# Side chains at the interface of a nanobody and a TfoX/Sxy family protein

The target was a TfoX/Sxy family protein from Alphaproteobacteria.

Target sequence: MSKQKEVPEHVARLRLIAAAKDLEEKRMFGGHSFYRNGNMVCCASKTGMMARVGKEAEAEALKHPHALPFDRTGRRMGGMVDIALEGIKRDDDLLMWVERALAFVSTLPPKEPKKKKDKVA

Starting nanobody, numbered sequentially along the chain: EVQLVESGGGLVQPGGSLRLSCAASGFTFSEDLMSWVRQAPGKGLEWVAMIGLHGDFIDYVDSVKGRFTISRDNAKKSLYLQMNSLRAEDTAVYYCAKLNMYQWLIDYRGQGTLVTVSS

Modelled complex:
């Protein structure tokens, strides 16, 4: 198992797409998350990828093979789609998911970086 | 006002154990993703562990897997980190963090509790 010494193959492919689309990567929670103007577009995990396609596009997105509603946090997160590795094996499929998510996220107002507004007790 | 108050840090020898606690107030604790993050001296912030709303989604950074256990008690509005088999490289200030579910970023964190692992 090579997870500790190298990034998974789908993460490497996603990084290439993200660079071409000028997305910002942040490493958090064992995943690789990619942002446009402070809003998350997608996040790769060990078992696949989640994509923020928005509530209005979710029903159509879920018609695709290997796409499921995202509810791993303990509740359904509307507008988030969880795509298994099988659904992003092809570069065309991976690009499609990034573009769907980016289309939605581009409609959102930019999130100003709030100097990491950490509140202390 | 969101408040997160960490406790349980201290000085411990390599191989030892500590249990960190985080008391939360000012938000609906049971509806948020929670995490422990840490900052070693002179280093950036490192993610350590994350836990879902009901404790059923749990993940760790590889360097702590098998040694650390995150848990939560929603009735007590508390988050915990059990740290076993501690190593010098675990020395850091540990922060309890409330996450933004859609952005997957830290929304708030506490003031932190210092863990020092040293002979």
């Amino acid at each position: 198992m090579s997870k500790q010494k190298e990034v998974p193959e789908h993460v490497a492919r996603l990084r290439l797409i993200a660079a071409a689309k000028d997305l910002e990567e942040k490493r958090m929670f064992g995943g690789h998350s990619f942002y446009r103007n402070g809003n998350m577009v997608c996040c790769a995990s060990k078992t696949g990828m989640m994509a923020r396609v928005g509530k209005e596009a979710e029903a159509e997105a879920l018609k695709h093979p290997h796409a499921l509603p995202f509810d791993r946090t303990g509740r359904r997160m509307g507008g988030m789609v969880d795509i298994a590795l099988e659904g992003i094996k092809r570069d065309d499929d991976l690009l499609m998911w990034v573009e769907r998510a980016l289309a939605f996220v581009s409609t959102l107002p930019p999130k100003e970086p709030k100097k990491k507004k950490d509140k202390v007790a | 006002e969101v408040q997160l108050v960490e406790s349980g840090g201290g000085l411990v020898q390599p191989g030892g154990s500590l249990r960190l606690s985080c008391a939360a107030s000012g938000f609906t604790f049971s509806e948020d993703l929670m995490s422990w993050v840490r900052q070693a001296p002179g280093k950036g912030l490192e993610w350590v562990a994350m836990i879902g709303l009901h404790g059923d989604f749990i993940d760790y950074v590889d360097s702590v897997k098998g040694r650390f256990t995150i848990s939560r008690d929603n009735a007590k509005k508390s988050l915990y980190l059990q740290m076993n088999s501690l190593r010098a490289e675990d020395t850091a200030v540990y922060y309890c963090a409330k996450l933004n579910m859609y952005q997957w970023l830290i929304d708030y964190r506490g003031q932190g509790t210092l863990v020092t692992v040293s002979s």

All structures and binding outcomes described here were predicted by computer, and none was measured.

## CDR3 and the target's hydrophobic patch

The first mutant, W104M, had seemingly the same predicted affinity as the starting nanobody, which remained the template, the best design so far. In the binder's CDR3, W104 lay against target F29, M40, M50 and F70. Methionine kept target F29 and M40 and reached M28, but gave up M50 and F70. A flexible, nonpolar chain could apparently stand in for the ring in this setting.

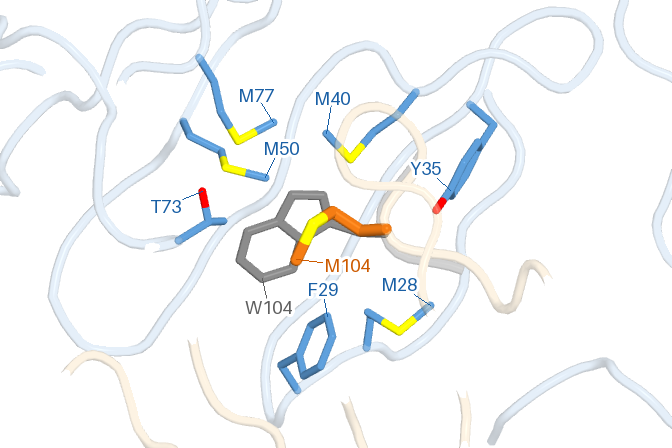
W104M among target M28, F29, Y35, M40 and M50, with the old side chain in gray, the new one in orange and target residues in blue. Only one of the repeated predictions is pictured each time, with dashes for its possible hydrogen bonds; the text counts only contacts that most of the models share.

Were the binder to take on L99I, the predicted result would be better binding. Both isomers touched target loop residue F29, but with isoleucine at this CDR3 position, binder I106 met F29 as well. Moving the branch closer to the backbone may have settled CDR3 around that ring. This mutant became the template.

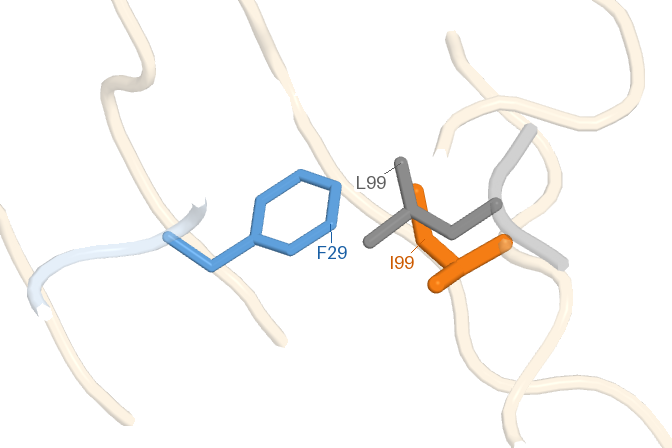
L99I beside target F29.

W104F rendered the binder less potent in the model. Phenylalanine still reached target M40, M50 and F70, but lost F29 and the backbone hydrogen bond to target Y35 that tryptophan made in this template. Binder I106 also left F29. Being aromatic was apparently not enough to span the patch.

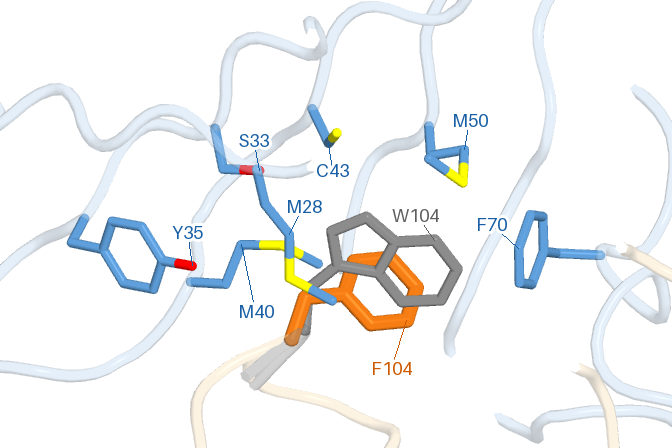
W104F with target Y35, M40, C43, M50 and F70.

In mutant W104V, predicted binding was greatly diminished. The binder could not be placed reliably on the target, so its new contacts were unknown. Valine is nonpolar but short, and probably left much of the space between target F29 and F70 unfilled.

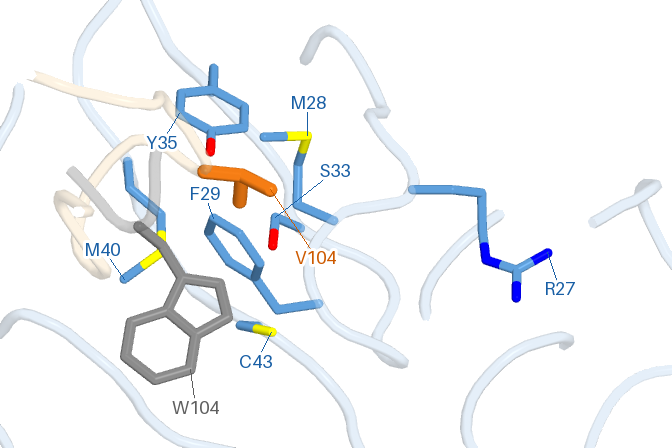
W104V laid onto the template's pose, near target M28, F29, Y35, M40 and C43.

## CDR2 and the neighbors of position 104

Modeling suggested that, with F57Y and Q103S together, the binder lost much of its affinity. In the template, F57 of CDR2 rested on target R72 and T73. Q103 of CDR3 made a backbone hydrogen bond to target Y35, and also bonded to N39 and the backbone of M40. The mutant gave no trustworthy binding geometry. Serine may have been too short to maintain that network, but the pair alone could not assign blame.

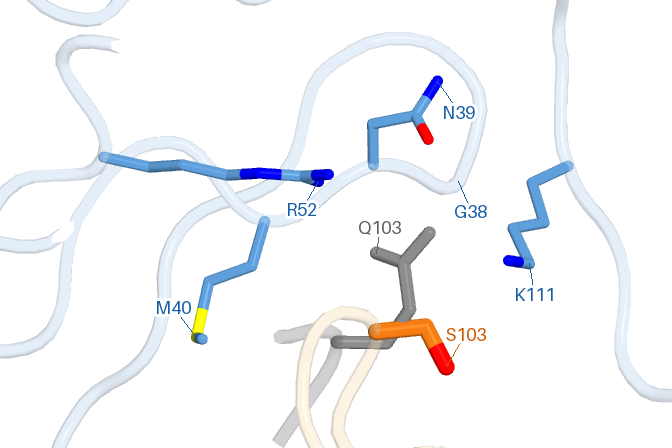
Q103S with target G38, N39, M40, R52 and K111.

The L105Y mutant's computed affinity appeared about equal to the template's, and the mutation was not kept. Leucine and tyrosine both leaned on M28, in a target strand. The ring and hydroxyl found no additional partner, which suggested that this CDR3 position had room for bulk but little use for it.

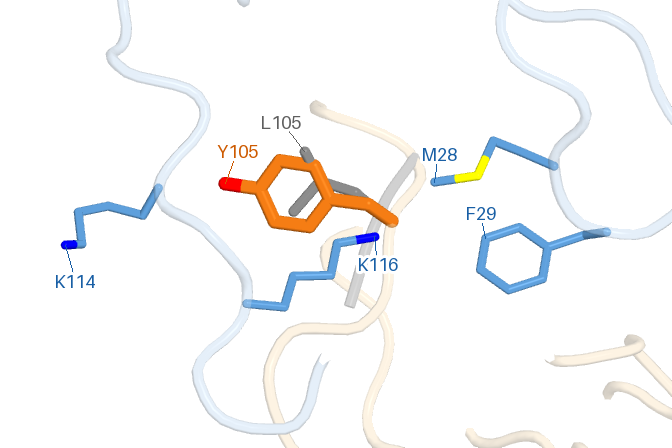
L105Y near target M28, F29, K114 and K116.

If the binder took on M101N, a loss of binding would be expected. Methionine stretched from CDR3 to target loop residues T73 and M77, whereas asparagine touched only M77. Elsewhere, binder I106 lost target F29, while binder W47 gained target M28. A short, polar amide probably covered the loop less well than a long, nonpolar chain.

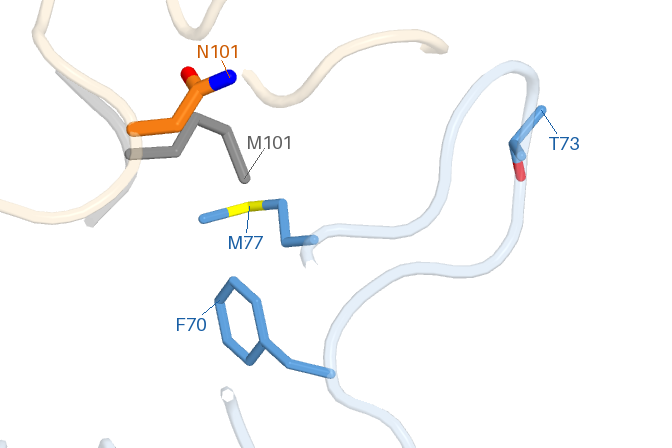
M101N with target F70, T73 and M77.

Together, N100D and L105N made the binder more potent in the prediction, and both entered the template. CDR3 position 100 had no stable target contact before or after. Position 105 switched from target M28 to K114, binder I106 gained a backbone hydrogen bond to that lysine, and binder W104 reached target C43. The new negative charge might have suited the target's lysine-rich tail, or the smaller, polar N105 might have let the tail approach. Neither mutation was tested alone.

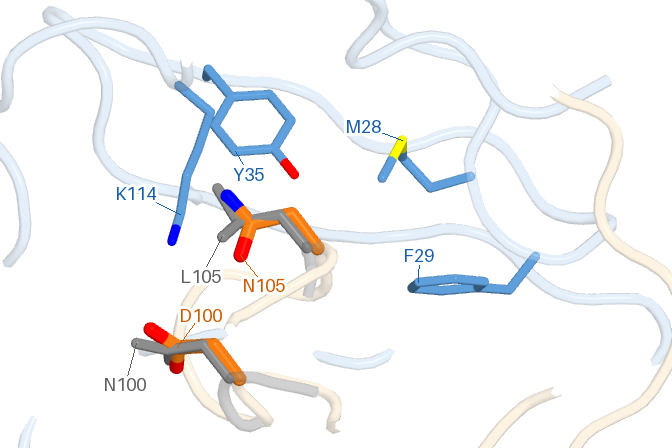
L105N and N100D with target M28, F29, Y35 and K114.

The next mutant combined F57G and N105S; its modeled binding was diminished. Binder F57 had rested on target T73, while glycine only grazed R72. Binder N105 had met target K114, while serine merely brushed M28 and F29. Each smaller residue surrendered some packing, so either could have contributed.

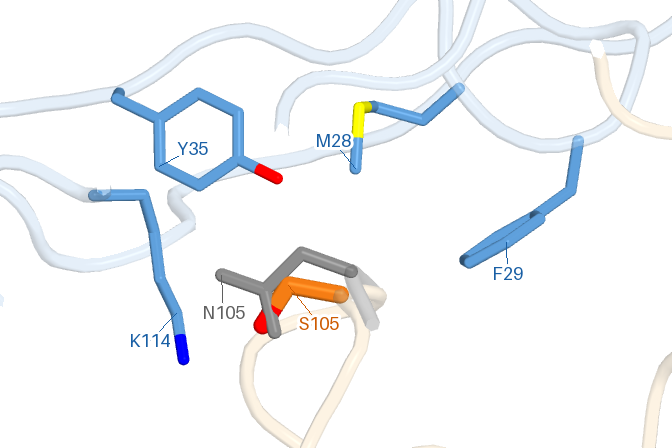
N105S near target M28, F29, Y35 and K114.

## The center of CDR3

On the updated template, modeling suggested that W104M cost the binder affinity. Methionine held target F29, M40 and M50, but lost C43, F70 and the backbone hydrogen bond to Y35. Binder F57 also parted from target T73, and binder I106 from target F29. The same mutation had been neutral at the start, perhaps because tryptophan then supported less of the interface. Tolerance of a mutation can depend on the surrounding sequence.

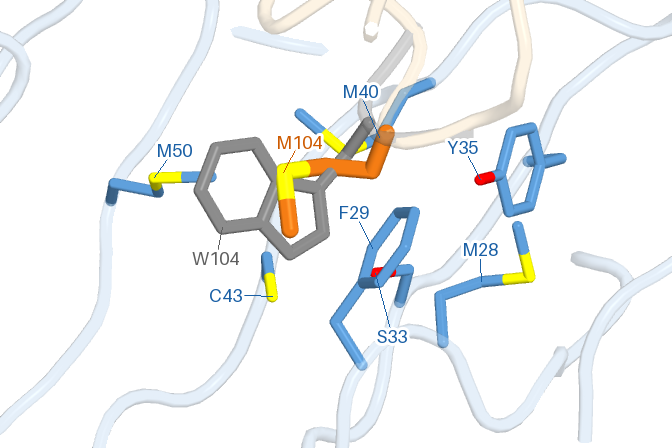
W104M among target F29, Y35, M40, C43 and M50.

With F57V and Y102Q, predicted affinity was far lower than the template's. Binder Y102 had lain against target R52, M77 and G78 and hydrogen-bonded to the G78 backbone; glutamine retained only M77. Valine at binder position 57 lost target T73 and found no lasting replacement. Tyrosine's combination of a flat ring and a polar tip plausibly suited its site, although two rings were removed at once and their effects could not be separated.

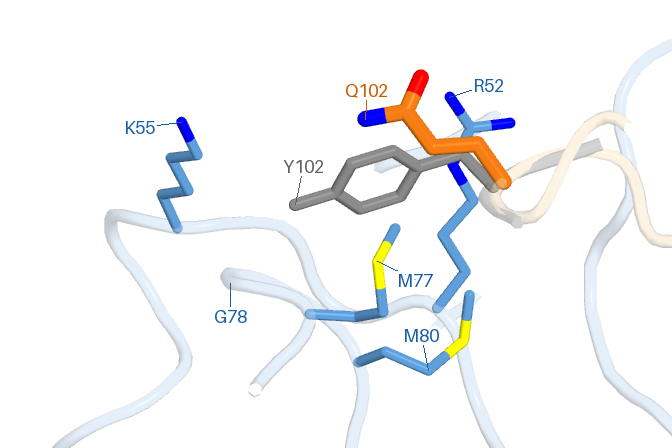
Y102Q with target R52, K55, M77, G78 and M80.

Were Q103F introduced, the expected result would be a large loss of binding. No dependable arrangement of the complex emerged. The template's glutamine hydrogen-bonded with target Y35, N39 and M40, and a phenyl ring lacks the amide's donor and acceptor. Lost hydrogen bonds, added bulk or both were likely causes.

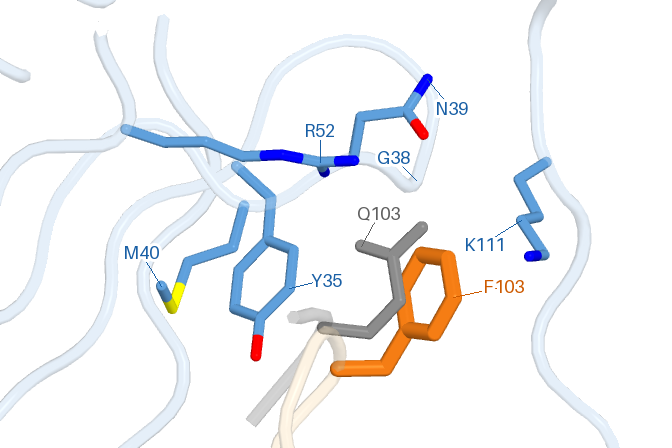
Q103F near target Y35, G38, N39 and M40.

The pair E31Q and W104Q left the binder less potent in the model. In CDR1, E31 had only skimmed target R75, and Q31 had no consistent partner. Binder Q104 kept target M40 and M50 but lost F29, C43, F70 and the bond to Y35. Placing a polar amide in a hydrophobic patch seemed the likelier cause, though it was not isolated.

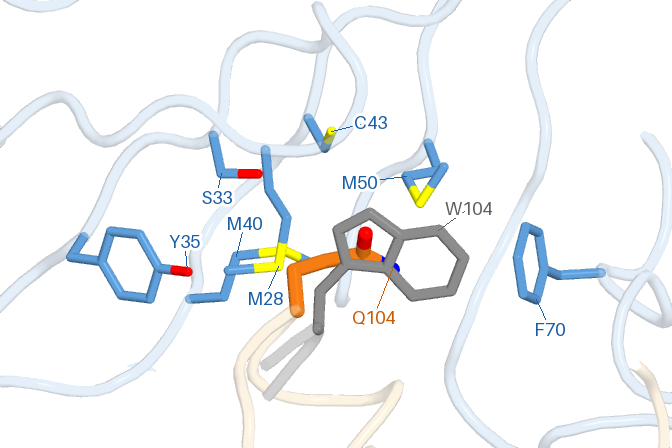
W104Q with target Y35, M40, C43, M50 and F70.

For mutant W104L, computed binding was diminished. Leucine reached target strand residues M40, C43 and M50, but missed loop residues F29 and F70 and lost the bond to Y35. In CDR2, binder H54 and F57 also lost their respective contacts with target G74 and T73. Tryptophan's size and shape thus appeared to matter in addition to its hydrophobicity.

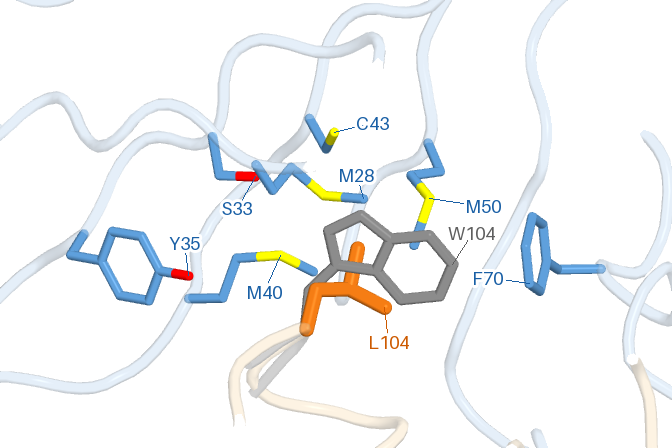
W104L among target Y35, M40, C43, M50 and F70.

## CDR2 and the target loop from R72 to R75

Modeling suggested that, upon F57Y, the binder gained affinity, and this mutant became the template. Phenylalanine had touched target T73. Tyrosine kept that contact while also packing against target R72 and hydrogen-bonding to it, so the hydroxyl seemed to add a polar link without sacrificing the ring. This pointed to Q103S as the harmful half of the earlier pair, although the template had changed since.

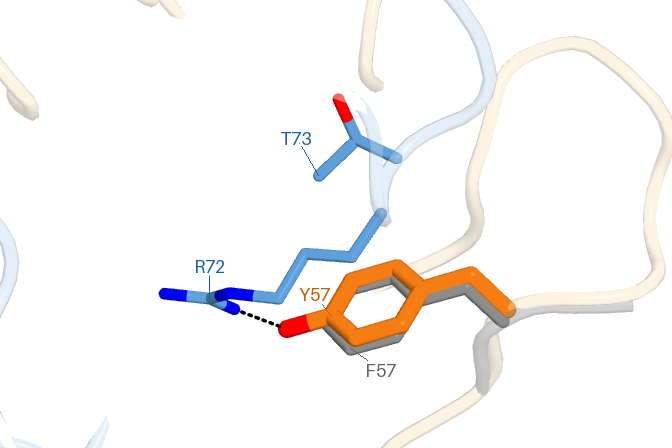
F57Y beside target R72 and T73.

The L53E mutant's predicted affinity was far below the template's. Binder L53 had packed against target G74 and R75, with a hydrogen bond joining its backbone to that of T73. Glutamate stayed against R75 and formed a salt bridge with it, but the T73 bond and G74 contact vanished, as did the bond from binder H54 to the G74 backbone. The ion pair apparently could not repay the loss of a close fit between the loops.

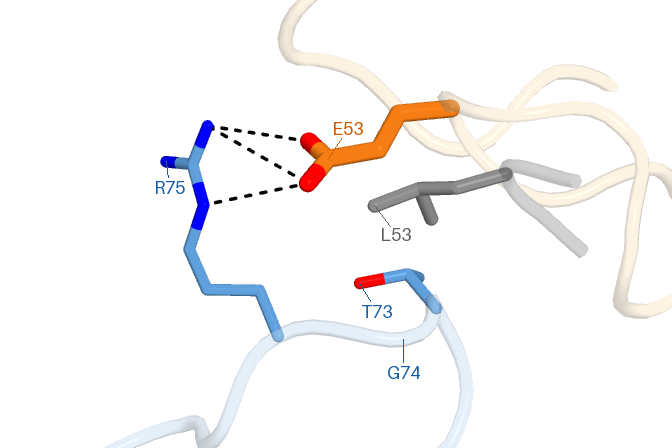
L53E with target T73, G74 and R75.

## The interface as a whole

The best design carried F57Y, L99I, N100D and L105N. It was predicted to bind far better than the starting nanobody, with moderate confidence in the modeled interface.

Final sequence: EVQLVESGGGLVQPGGSLRLSCAASGFTFSEDLMSWVRQAPGKGLEWVAMIGLHGDYIDYVDSVKGRFTISRDNAKKSLYLQMNSLRAEDTAVYYCAKIDMYQWNIDYRGQGTLVTVSS

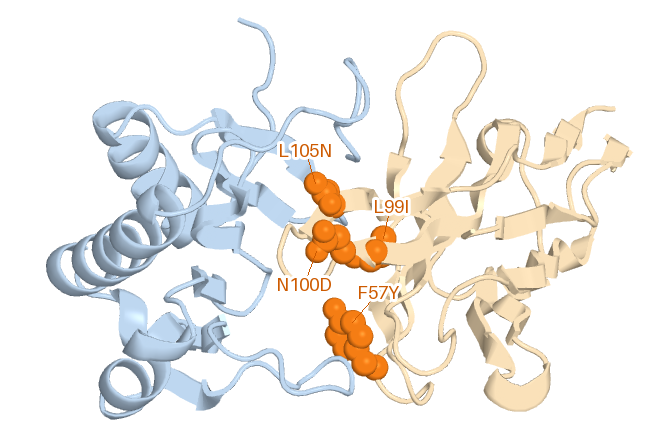
The whole final complex, with the target in pale blue, the binder in pale orange and side chains that differ from the start as orange spheres.

The predictions favored a binder centered on CDR3. Position 104 did best with tryptophan, broad enough to cover target F29, M40, C43, M50 and F70. Isoleucine was preferred to leucine at 99, where it joined binder W47, M50 and I106 around target F29. Position 103 called for glutamine's hydrogen bonds, and 101 for a long, nonpolar chain against target M77. Tyrosine at 102, aspartate at 100 and asparagine at 105 were supported only by paired mutations, and the last two had no steady target contact in the final complex.

In CDR2, the predictions favored tyrosine at 57, to engage target R72, and leucine at 53, to lie close along the same target loop. They argued against shrinking residue 104, placing a phenyl ring at 103 or a short amide at 101, and trading backbone hydrogen bonds for a salt bridge at 53.